The target is a DinB-like domain-containing protein.

Target sequence: MPSKTRRGGQPMQERPQNHEVPDYEKPYVGAVPDGDLLAILEGQQADMLGLLDTLAEEQLEFRYAPGKWSIRQVIGHVADNERILAYRLLRFARGDATELPGYDENLLVAEGPFTSWTRAQAAADYSAVRQATLTLLRGLRPEDWQREGVANGLRHSVLLLACVIAGHEKHHLNILRERYLRE

Starting nanobody sequence: EVQLVESGGRLVRTGGSLRLSCAASGFIFGILYMGWFRQAPGKEREVVAAIFWVDGLSWHADFVKGRFTISRDNAKNTVYLQMNSLKPEDTAVYYCAAIDSELWYKPGEYNYWGQGTQVTVSS

Modelled complex:
């Protein structure tokens, strides 16, 4: 049986304790509201896709300042980070103790196909990544959420990785709204 | 090009309170985070707190959590560090810094630094 949903959508998984969160990820974890992480990720998917739906193709190239990514690149980065963190999550959840490396986000964005994507291609890639994450999380046993490994030189639990996926995206949604769209 | 000017450092008693200010000028629109760092004599510079410029989401080091609060005033382009329940081990030069990337927790990645302000906490 999957983990039961508690009152108001609160699942068995809690939030990581502050001392369990690497410093660079504490703001991301702090951005995640209380509640069921799967429901949060589904809601954020709707938020991101809704944002994309408001944009014309030419708006995807906008950069709010010199040296900043375009909107297209930000969305691509969010999906890339989710892929990488979900990969870490999968391995740790299944007891693979292999230490996993960090990644260079600037390199991945620079070498990524994002500058040639239409809005529909960006939405399709993002949606596919999110669905893979959700099916992975739905398959976890309650005890899997506590399992840990080392990524980017620091200890991460499965629960922490799921929180960072959500919080990192929330961070970038805020940047998109405040700097790119001026909402 | 961003300029940062700290103020407010002084001598205070153990248990006292102090507020540091950091005024930012220049092209601040590109800044993602501002942070407070401290450096005691003979120690490495360490991050104390950071604030995401866009929405004010903040982080505080465990050694100051519950005692120090970072905040911002967008109208004045100023970041504050409210320091309460000060201890002698908080004695240090405090630096304001700004970064235009996500690597706010790495001192070597900060692009802009203030000159520092001395905080001394006496027994």
């Amino acid at each position: 049986m999957p983990s039961k949903t508690r009152r108001g959508g609160q699942p068995m998984q809690e939030r990581p304790q502050n001392h369990e969160v690497p410093d660079y990820e504490k703001p991301y974890v702090g951005a995640v509201p209380d509640g069921d992480l799967l429901a949060i990720l589904e809601g954020q998917q709707a938020d991101m896709l809704g944002l994309l739906d408001t944009l014309a193709e030419e708006q995807l190239e906008f950069r709010y300042a010199p040296g900043k990514w375009s909107i297209r690149q930000v969305i691509g980065h969010v999906a890339d980070n989710e892929r990488i963190l979900a990969y870490r999550l999968l391995r740790f959840a299944r007891g693979d103790a292999t230490e996993l490396p960090g990644y260079d986000e600037n390199l991945l964005v620079a070498e990524g196909p994002f500058t040639s994507w239409t809005r529909a291609q960006a939405a399709a890639d993002y949606s596919a990544v999110r669905q893979a994450t959700l099916t992975l999380l739905r398959g976890l046993r309650p005890e899997d959420w506590q399992r840990e490994g080392v990524a980017n030189g620091l200890r991460h639990s499965v629960l922490l990785l799921a929180c960072v996926i959500a919080g990192h995206e929330k961070h970038h949604l805020n940047i998109l709204r405040e700097r790119y769209l001026r909402e | 090009e961003v300029q940062l000017v700290e103020s407010g450092g002084r001598l205070v008693r153990t248990g006292g309170s102090l507020r540091l200010s950091c005024a930012a000028s220049g092209f601040i629109f590109g800044i993602l985070y501002m942070g407070w760092f401290r450096q005691a004599p003979g120690k490495e510079r360490e991050v104390v707190a950071a604030i995401f410029w866009v929405d004010g989401l903040s982080w505080h080091a465990d050694f100051v959590k519950g005692r120090f609060t970072i905040s911002r005033d967008n109208a004045k382009n100023t970041v504050y560090l409210q320091m309460n329940s000060l201890k002698p081990e908080d004695t240090a030069v405090y630096y304001c810094a700004a970064i235009d990337s996500e690597l706010w927790y790495k001192p070597g990645e900060y692009n802009y630094w203030g000159q520092g302000t001395q905080v001394t906490v006496s027994s």

All structures and binding outcomes described here are computed predictions rather than measurements.

The first candidate carries p.Glu102Tyr in the binder's CDR3 (numbering is sequential along each chain). Glu102 hydrogen-bonds to target Tyr28 and His171 and rests against the latter. If this mutation is made, the starting design is predicted to be the better binder, so it remains the incumbent, the best design so far. The mutant cannot be placed reliably on the target, but a bulky phenol is probably a poor substitute for a carboxylate that accepts hydrogen bonds.

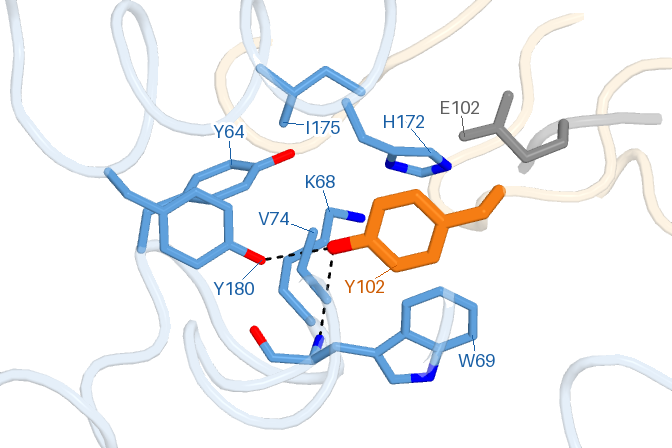
Binder mutation p.Glu102Tyr, with the old side chain in gray, the new in orange, and target residues including Lys68, His172 and Ile175 in blue. Dashes in these pictures mark polar contacts in a single prediction; the text goes by what most predictions agree on, which may be fewer bonds.

The second candidate combines p.Ile31Leu in CDR1 with p.Trp59Arg in CDR2. Ile31 makes a backbone hydrogen bond to target Arg179, while Trp59 lies against target Asp23, Lys26 and Pro27. With both present, the binder's hold is expected to loosen greatly. No dependable complex emerges. Replacing a broad indole with a positive charge beside target Lys26 may be costly, although the two effects cannot be separated.

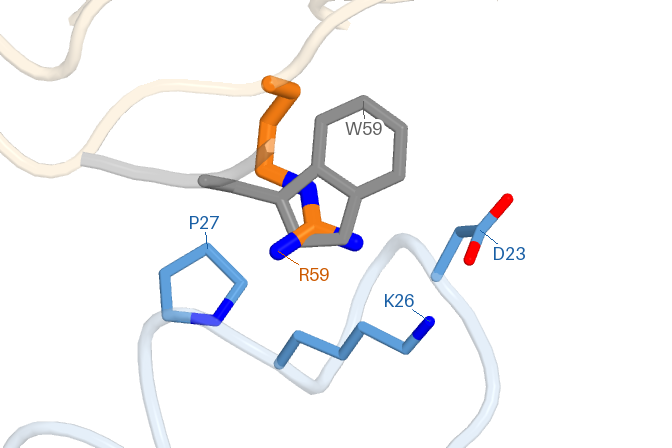
The p.Trp59Arg site with target Asp23, Lys26 and Pro27.

Next, p.Leu32Phe in CDR1 accompanies p.Tyr105Trp in CDR3. Leu32 only grazes target Tyr64, Lys68, Ile175 and Arg179, whereas Tyr105 sits against target Tyr24. In the prediction, this mutant looks like a large step backward. Its contacts are uncertain. Both mutations add bulk, so either might crowd the interface or distort its loop.

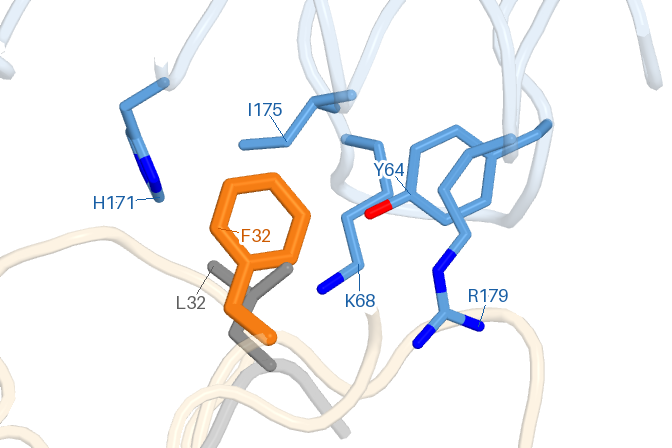
The p.Leu32Phe site among target Tyr64, Lys68, His171, Ile175 and Arg179.

The fourth candidate introduces p.Val54Ser in CDR2, where the valine nestles against target Glu178 and Arg179. The result is likely a poorer binder than the incumbent, as modelled. The serine's contacts cannot be established. Valine presumably fits against the nonpolar stems of these long charged side chains in a way that a small hydroxyl group cannot.

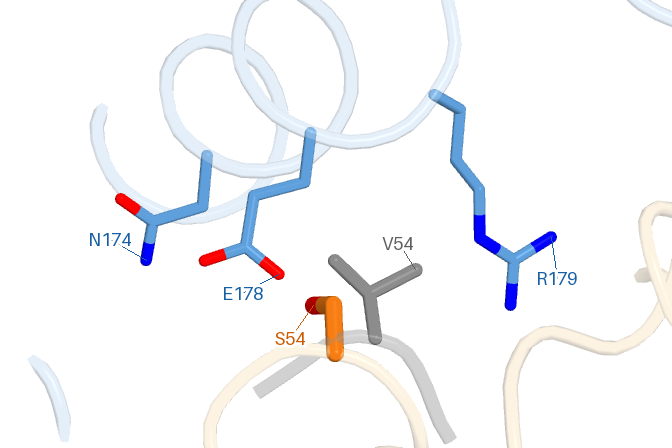
The p.Val54Ser site with target Asn174, Glu178 and Arg179.

The mutation p.Tyr105Arg, made alone, replaces the CDR3 ring that meets target Tyr24. If it goes ahead, the incumbent is predicted to be by far the better binder. Although the new arrangement is unresolved, a flexible, charged side chain plausibly fails to reproduce the fit between the two tyrosines.

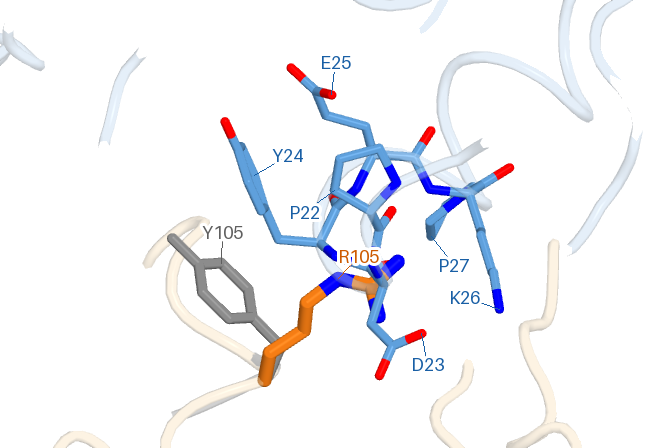
The p.Tyr105Arg variant overlaid on the incumbent's pose, beside target Pro22 through Pro27.

Another candidate pairs p.Glu102Ser with p.Trp104Arg in CDR3. Glu102 bonds to target Tyr28 and His171, and Trp104 covers target Asp23, Tyr24 and Pro27. Provided both mutations are present, the modelled hold weakens sharply. No trustworthy binding mode is found. Serine may be too short to reach the glutamate's partners, and arginine removes an aromatic surface, but this comparison alone cannot apportion the loss.

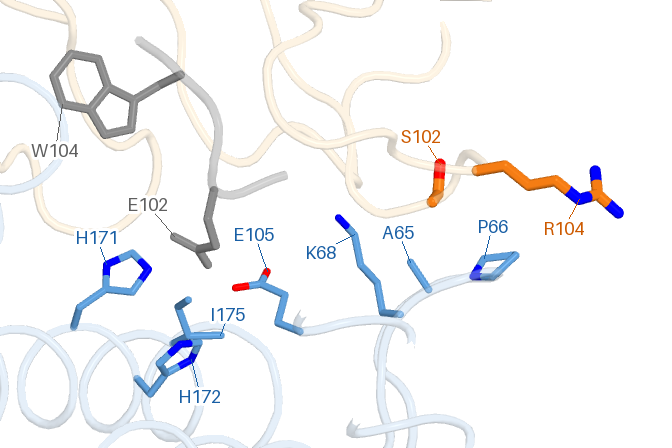
The p.Glu102Ser and p.Trp104Arg variant on the incumbent's pose, with target residues including Lys68, Glu105 and His171.

In CDR2, p.Phe52Lys replaces a ring that lies against target His171 and Ile175. Computationally, the mutant looks like a major setback. Its position is uncertain, but the likely difficulty is that a charged amine is expensive to bury on a helix face that includes a hydrophobic isoleucine.

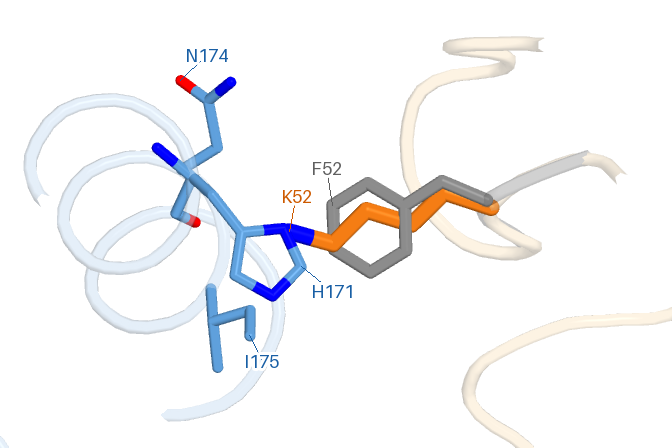
The p.Phe52Lys variant on the incumbent's pose, with target His171, Asn174 and Ile175.

A further candidate carries p.Trp104Arg by itself, removing the CDR3 indole from target Asp23, Tyr24 and Pro27. Its predicted binding is about on par with that of the incumbent, which stays. Arg104 brushes target Glu105 and Asn106, while binder Glu102 loses its close packing with target His171. The tryptophan thus appears replaceable despite its contacts, which points to p.Glu102Ser, alone or in combination, as the source of the earlier pair's loss.

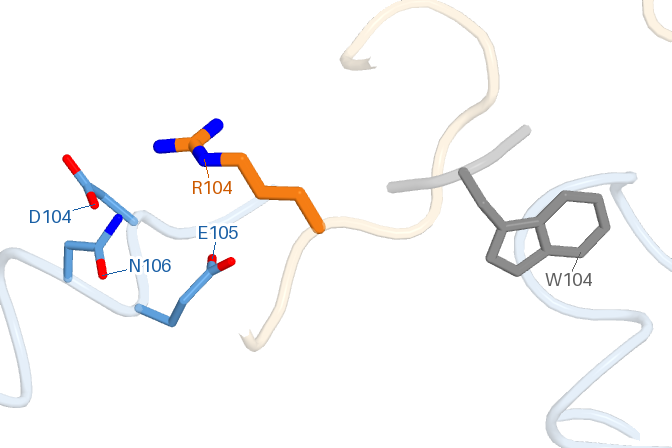
The p.Trp104Arg site with the incumbent laid onto the new pose, near target Asp104, Glu105 and Asn106.

The mutation p.Leu57Ile alters a CDR2 residue that rests on target Pro27 and Ala31. If it is made, the incumbent is expected to be outperformed, and this candidate takes its place. Ile57 lies against target Gly30 and Ala31. Elsewhere, binder Tyr33 leaves target His171, and framework Asp62 loses its hydrogen bond to target Asn18 and its salt bridge with target Lys26. Branching nearer the backbone may suit the shallow surface of glycine and alanine, although the contacts do not clearly explain a net gain.

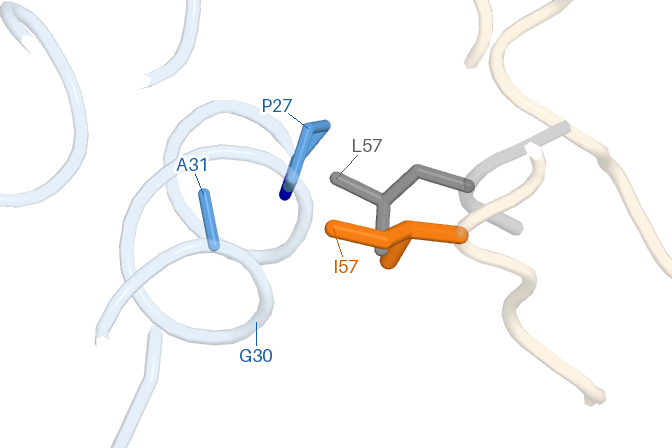
The p.Leu57Ile site with target Pro27, Gly30 and Ala31.

On this background, p.Gly30Ser in CDR1 is joined by p.Asp100Tyr in CDR3. Both original residues form backbone hydrogen bonds to target Lys68. With the pair in place, the binder's hold is predicted to loosen greatly. The complex is poorly defined. Either mutation could disturb the loops around that lysine, the serine by restricting the backbone and the tyrosine by exchanging a complementary charge for bulk.

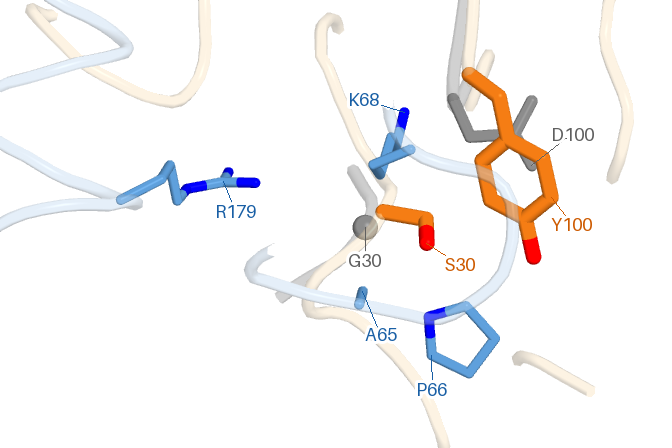
The p.Gly30Ser and p.Asp100Tyr sites with target Ala65, Pro66, Lys68 and Arg179.

The next candidate couples p.Gly30Leu with p.Phe52Gln, changing the glycine that bonds to target Lys68 and the ring that covers target His171 and Ile175. The modelled mutant looks like a large step backward, and its contacts cannot be assigned. A polar residue at binder position 52 would plausibly suffer as lysine does, though the leucine may also contribute.

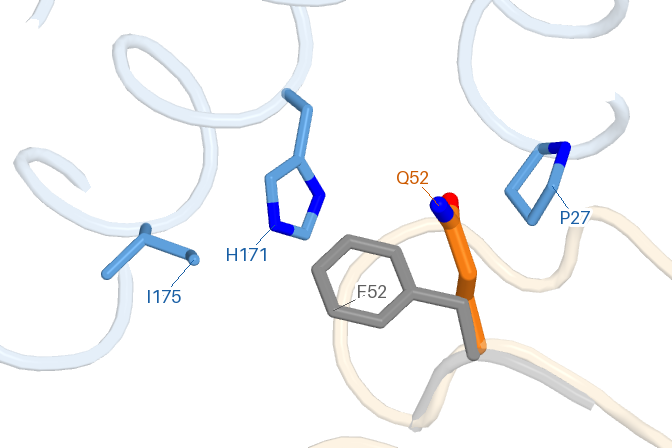
The p.Phe52Gln site with target Pro27, His171 and Ile175.

The mutations p.Tyr33Asn in CDR1 and p.Glu102Leu in CDR3 are then made together. In the incumbent, Tyr33 leans on target Pro27, and Glu102 both touches and hydrogen-bonds to target His171. The prediction is a much poorer binder, with no reliable placement. Leucine's side chain cannot hydrogen-bond, and asparagine offers the proline little surface, so either change could be responsible.

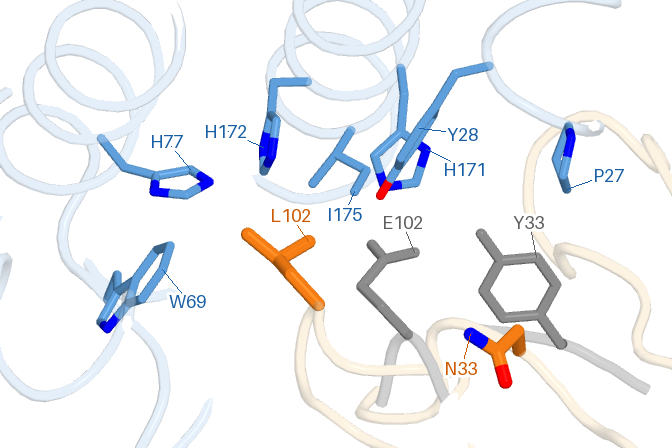
The p.Tyr33Asn and p.Glu102Leu sites with target residues including Pro27, Tyr28 and His171.

Another candidate revisits p.Gly30Ser, now with p.Leu103Lys in CDR3. Gly30 has its backbone bond to target Lys68, while Leu103 has no persistent partner on the target. If both go ahead, the incumbent is predicted to be surpassed, and both are carried forward. Ser30 keeps the backbone bond, and Lys103 forms a salt bridge with target Glu105. The bridge may help, but neither mutation is isolated. Serine is evidently tolerated here, which casts suspicion on p.Asp100Tyr in the earlier pairing.

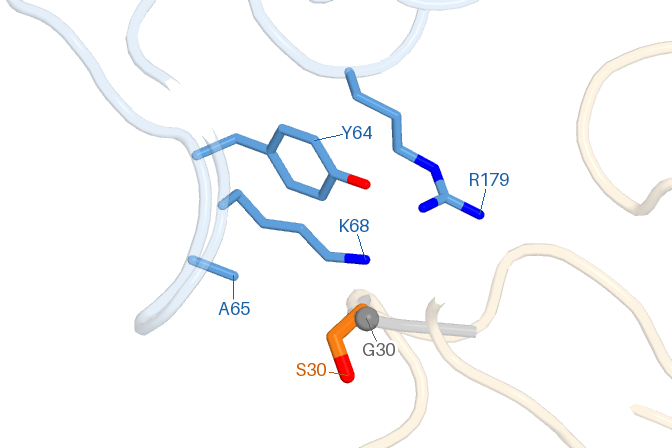
The p.Gly30Ser site with target Tyr64, Ala65, Lys68 and Arg179.

Within CDR2, p.Phe52His is combined with p.Asp55Arg. Phe52 lies on target His171 and Ile175, and Asp55 hydrogen-bonds to target Asn174. Provided both mutations are present, the computed hold slackens severely. The new geometry is unknown. Histidine keeps a ring but is more polar, consistent with a need for hydrophobicity at position 52, while the charge reversal could add its own penalty.

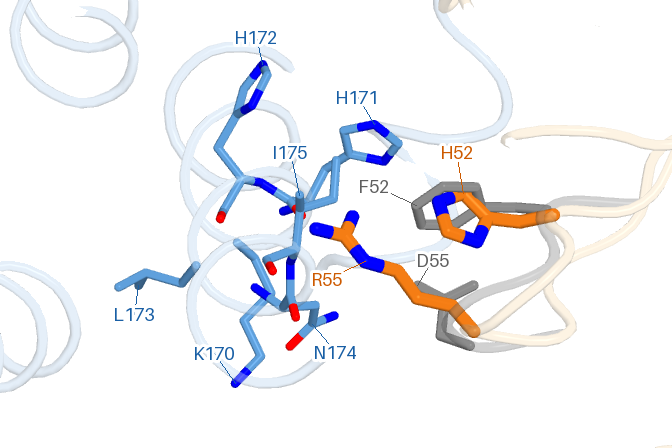
The p.Phe52His and p.Asp55Arg variant on the incumbent's pose, beside target Lys170 through Ile175.

In CDR1, p.Ser30Trp and p.Ile31Glu replace neighbours that make backbone hydrogen bonds to target Lys68 and Arg179, respectively. This mutant looks like a steep decline in predicted binding, and no credible complex is obtained. Backbone bonds depend on the shape of the loop, which a large indole or a newly charged side chain might upset.

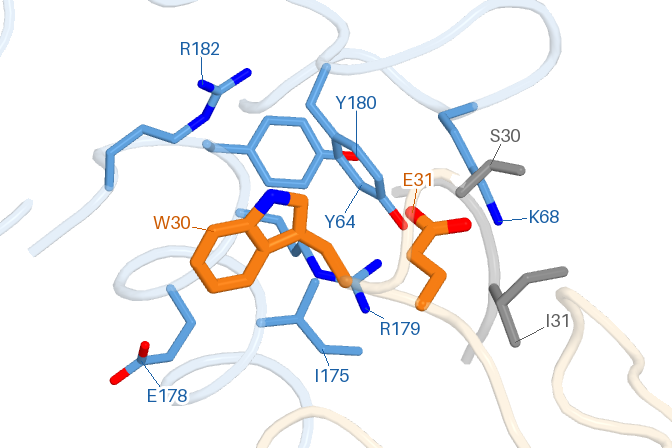
The p.Ser30Trp and p.Ile31Glu variant on the incumbent's pose, with target residues including Tyr64, Lys68 and Arg179.

The following candidate carries p.Trp53Leu in CDR2 and p.Lys103Glu in CDR3. Trp53 only skims target Arg179, whereas Lys103 makes the salt bridge with target Glu105. The pair is predicted to give a far better binder, which becomes the incumbent. Leu53 still just reaches target Arg179, and Glu103 has no lasting contact. Binder Asp55 also loses its bond to target Asn174, and binder Ile57 its contact with target Ala31. These contacts do not explain the gain, nor can either mutation be credited alone, but the salt bridge is evidently dispensable.

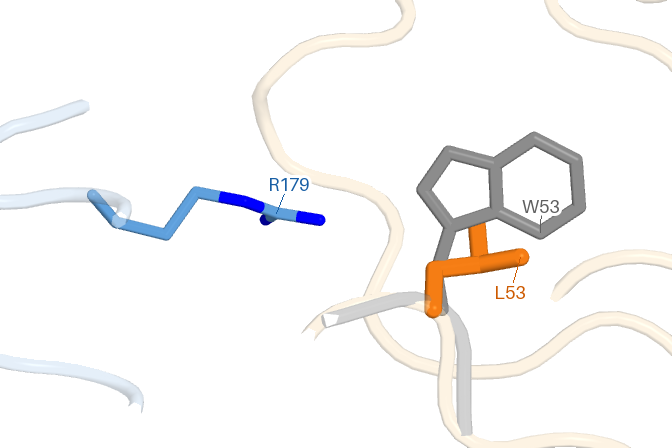
The p.Trp53Leu site with target Arg179.

The mutation p.Glu109Lys reverses the charge of a CDR3 residue that makes no regular contact with the target. If it is made, the incumbent is expected to be roughly matched, so the mutation is not retained. Lys109 likewise finds no partner, and binder Phe27 loses a contact with target Pro66. Position 109 probably lies too far from the interface for its charge to matter much.

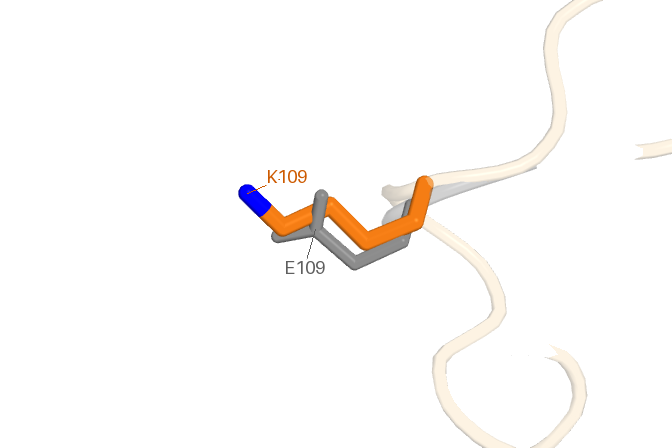
The p.Glu109Lys site, with no target residue near enough to be drawn.

A further candidate joins p.Leu32Lys in CDR1 to p.Glu102Gln in CDR3. Leu32 lightly touches target Tyr64, Lys68 and Arg179, and Glu102 rests against target His171 and hydrogen-bonds to it. With both mutations present, the binder's hold is predicted to loosen greatly, and the incumbent stands. The mutant's contacts remain undetermined. Lysine may be repelled by the two basic target residues, and a neutral amide may be a weaker partner for the histidine.

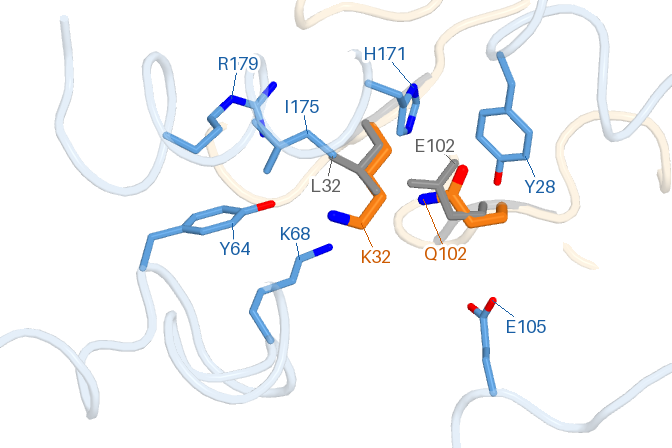
The p.Leu32Lys and p.Glu102Gln variant on the incumbent's pose, with target residues including Lys68, His171 and Arg179.

The best design overall differs from the start by p.Gly30Ser, p.Trp53Leu, p.Leu57Ile and p.Leu103Glu. It is predicted to bind far better than the starting nanobody, and its interface is modelled with confidence.

Final nanobody sequence: EVQLVESGGRLVRTGGSLRLSCAASGFIFSILYMGWFRQAPGKEREVVAAIFLVDGISWHADFVKGRFTISRDNAKNTVYLQMNSLKPEDTAVYYCAAIDSEEWYKPGEYNYWGQGTQVTVSS

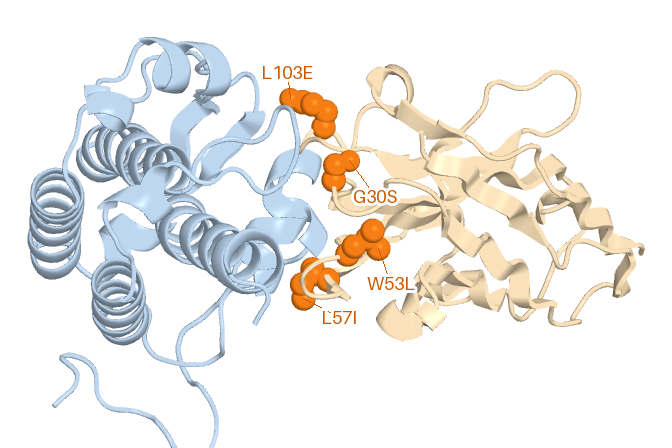
The final complex, with the target in pale blue, the binder in pale orange, and side chains that differ from the start as orange spheres.

The predictions favor a binder that meets the target's helical surface from His171 to Arg179 with a hydrophobic ring at position 52, a compact nonpolar residue at 54, and a glutamate at 102 that hydrogen-bonds to the histidine. Along the target stretch from Asp23 to Ala31, they favor binder Tyr105 against target Tyr24 and isoleucine over leucine at 57. Binder Tyr33 and Trp59 add aromatic contacts there, although each is changed only in a pair. Binder Phe27 and Phe29, which are never varied, cover target Tyr64 to Pro66, while binder positions 30 and 100 make backbone bonds to target Lys68, and 29 and 31 to target Arg179. A small residue, glycine or serine, suits position 30.

The predictions argue against lysine at binder position 52, serine at 54, tyrosine at 102 and arginine at 105. Paired mutations also suggest avoiding other polar residues at 52, other replacements for Glu102, and added bulk or altered charge at 30 to 32 and 100. There is more freedom at 104 and 109, where a basic residue leaves predicted binding about level, and at 53 and 103, where leucine and glutamate are favored together despite making little contact with the target.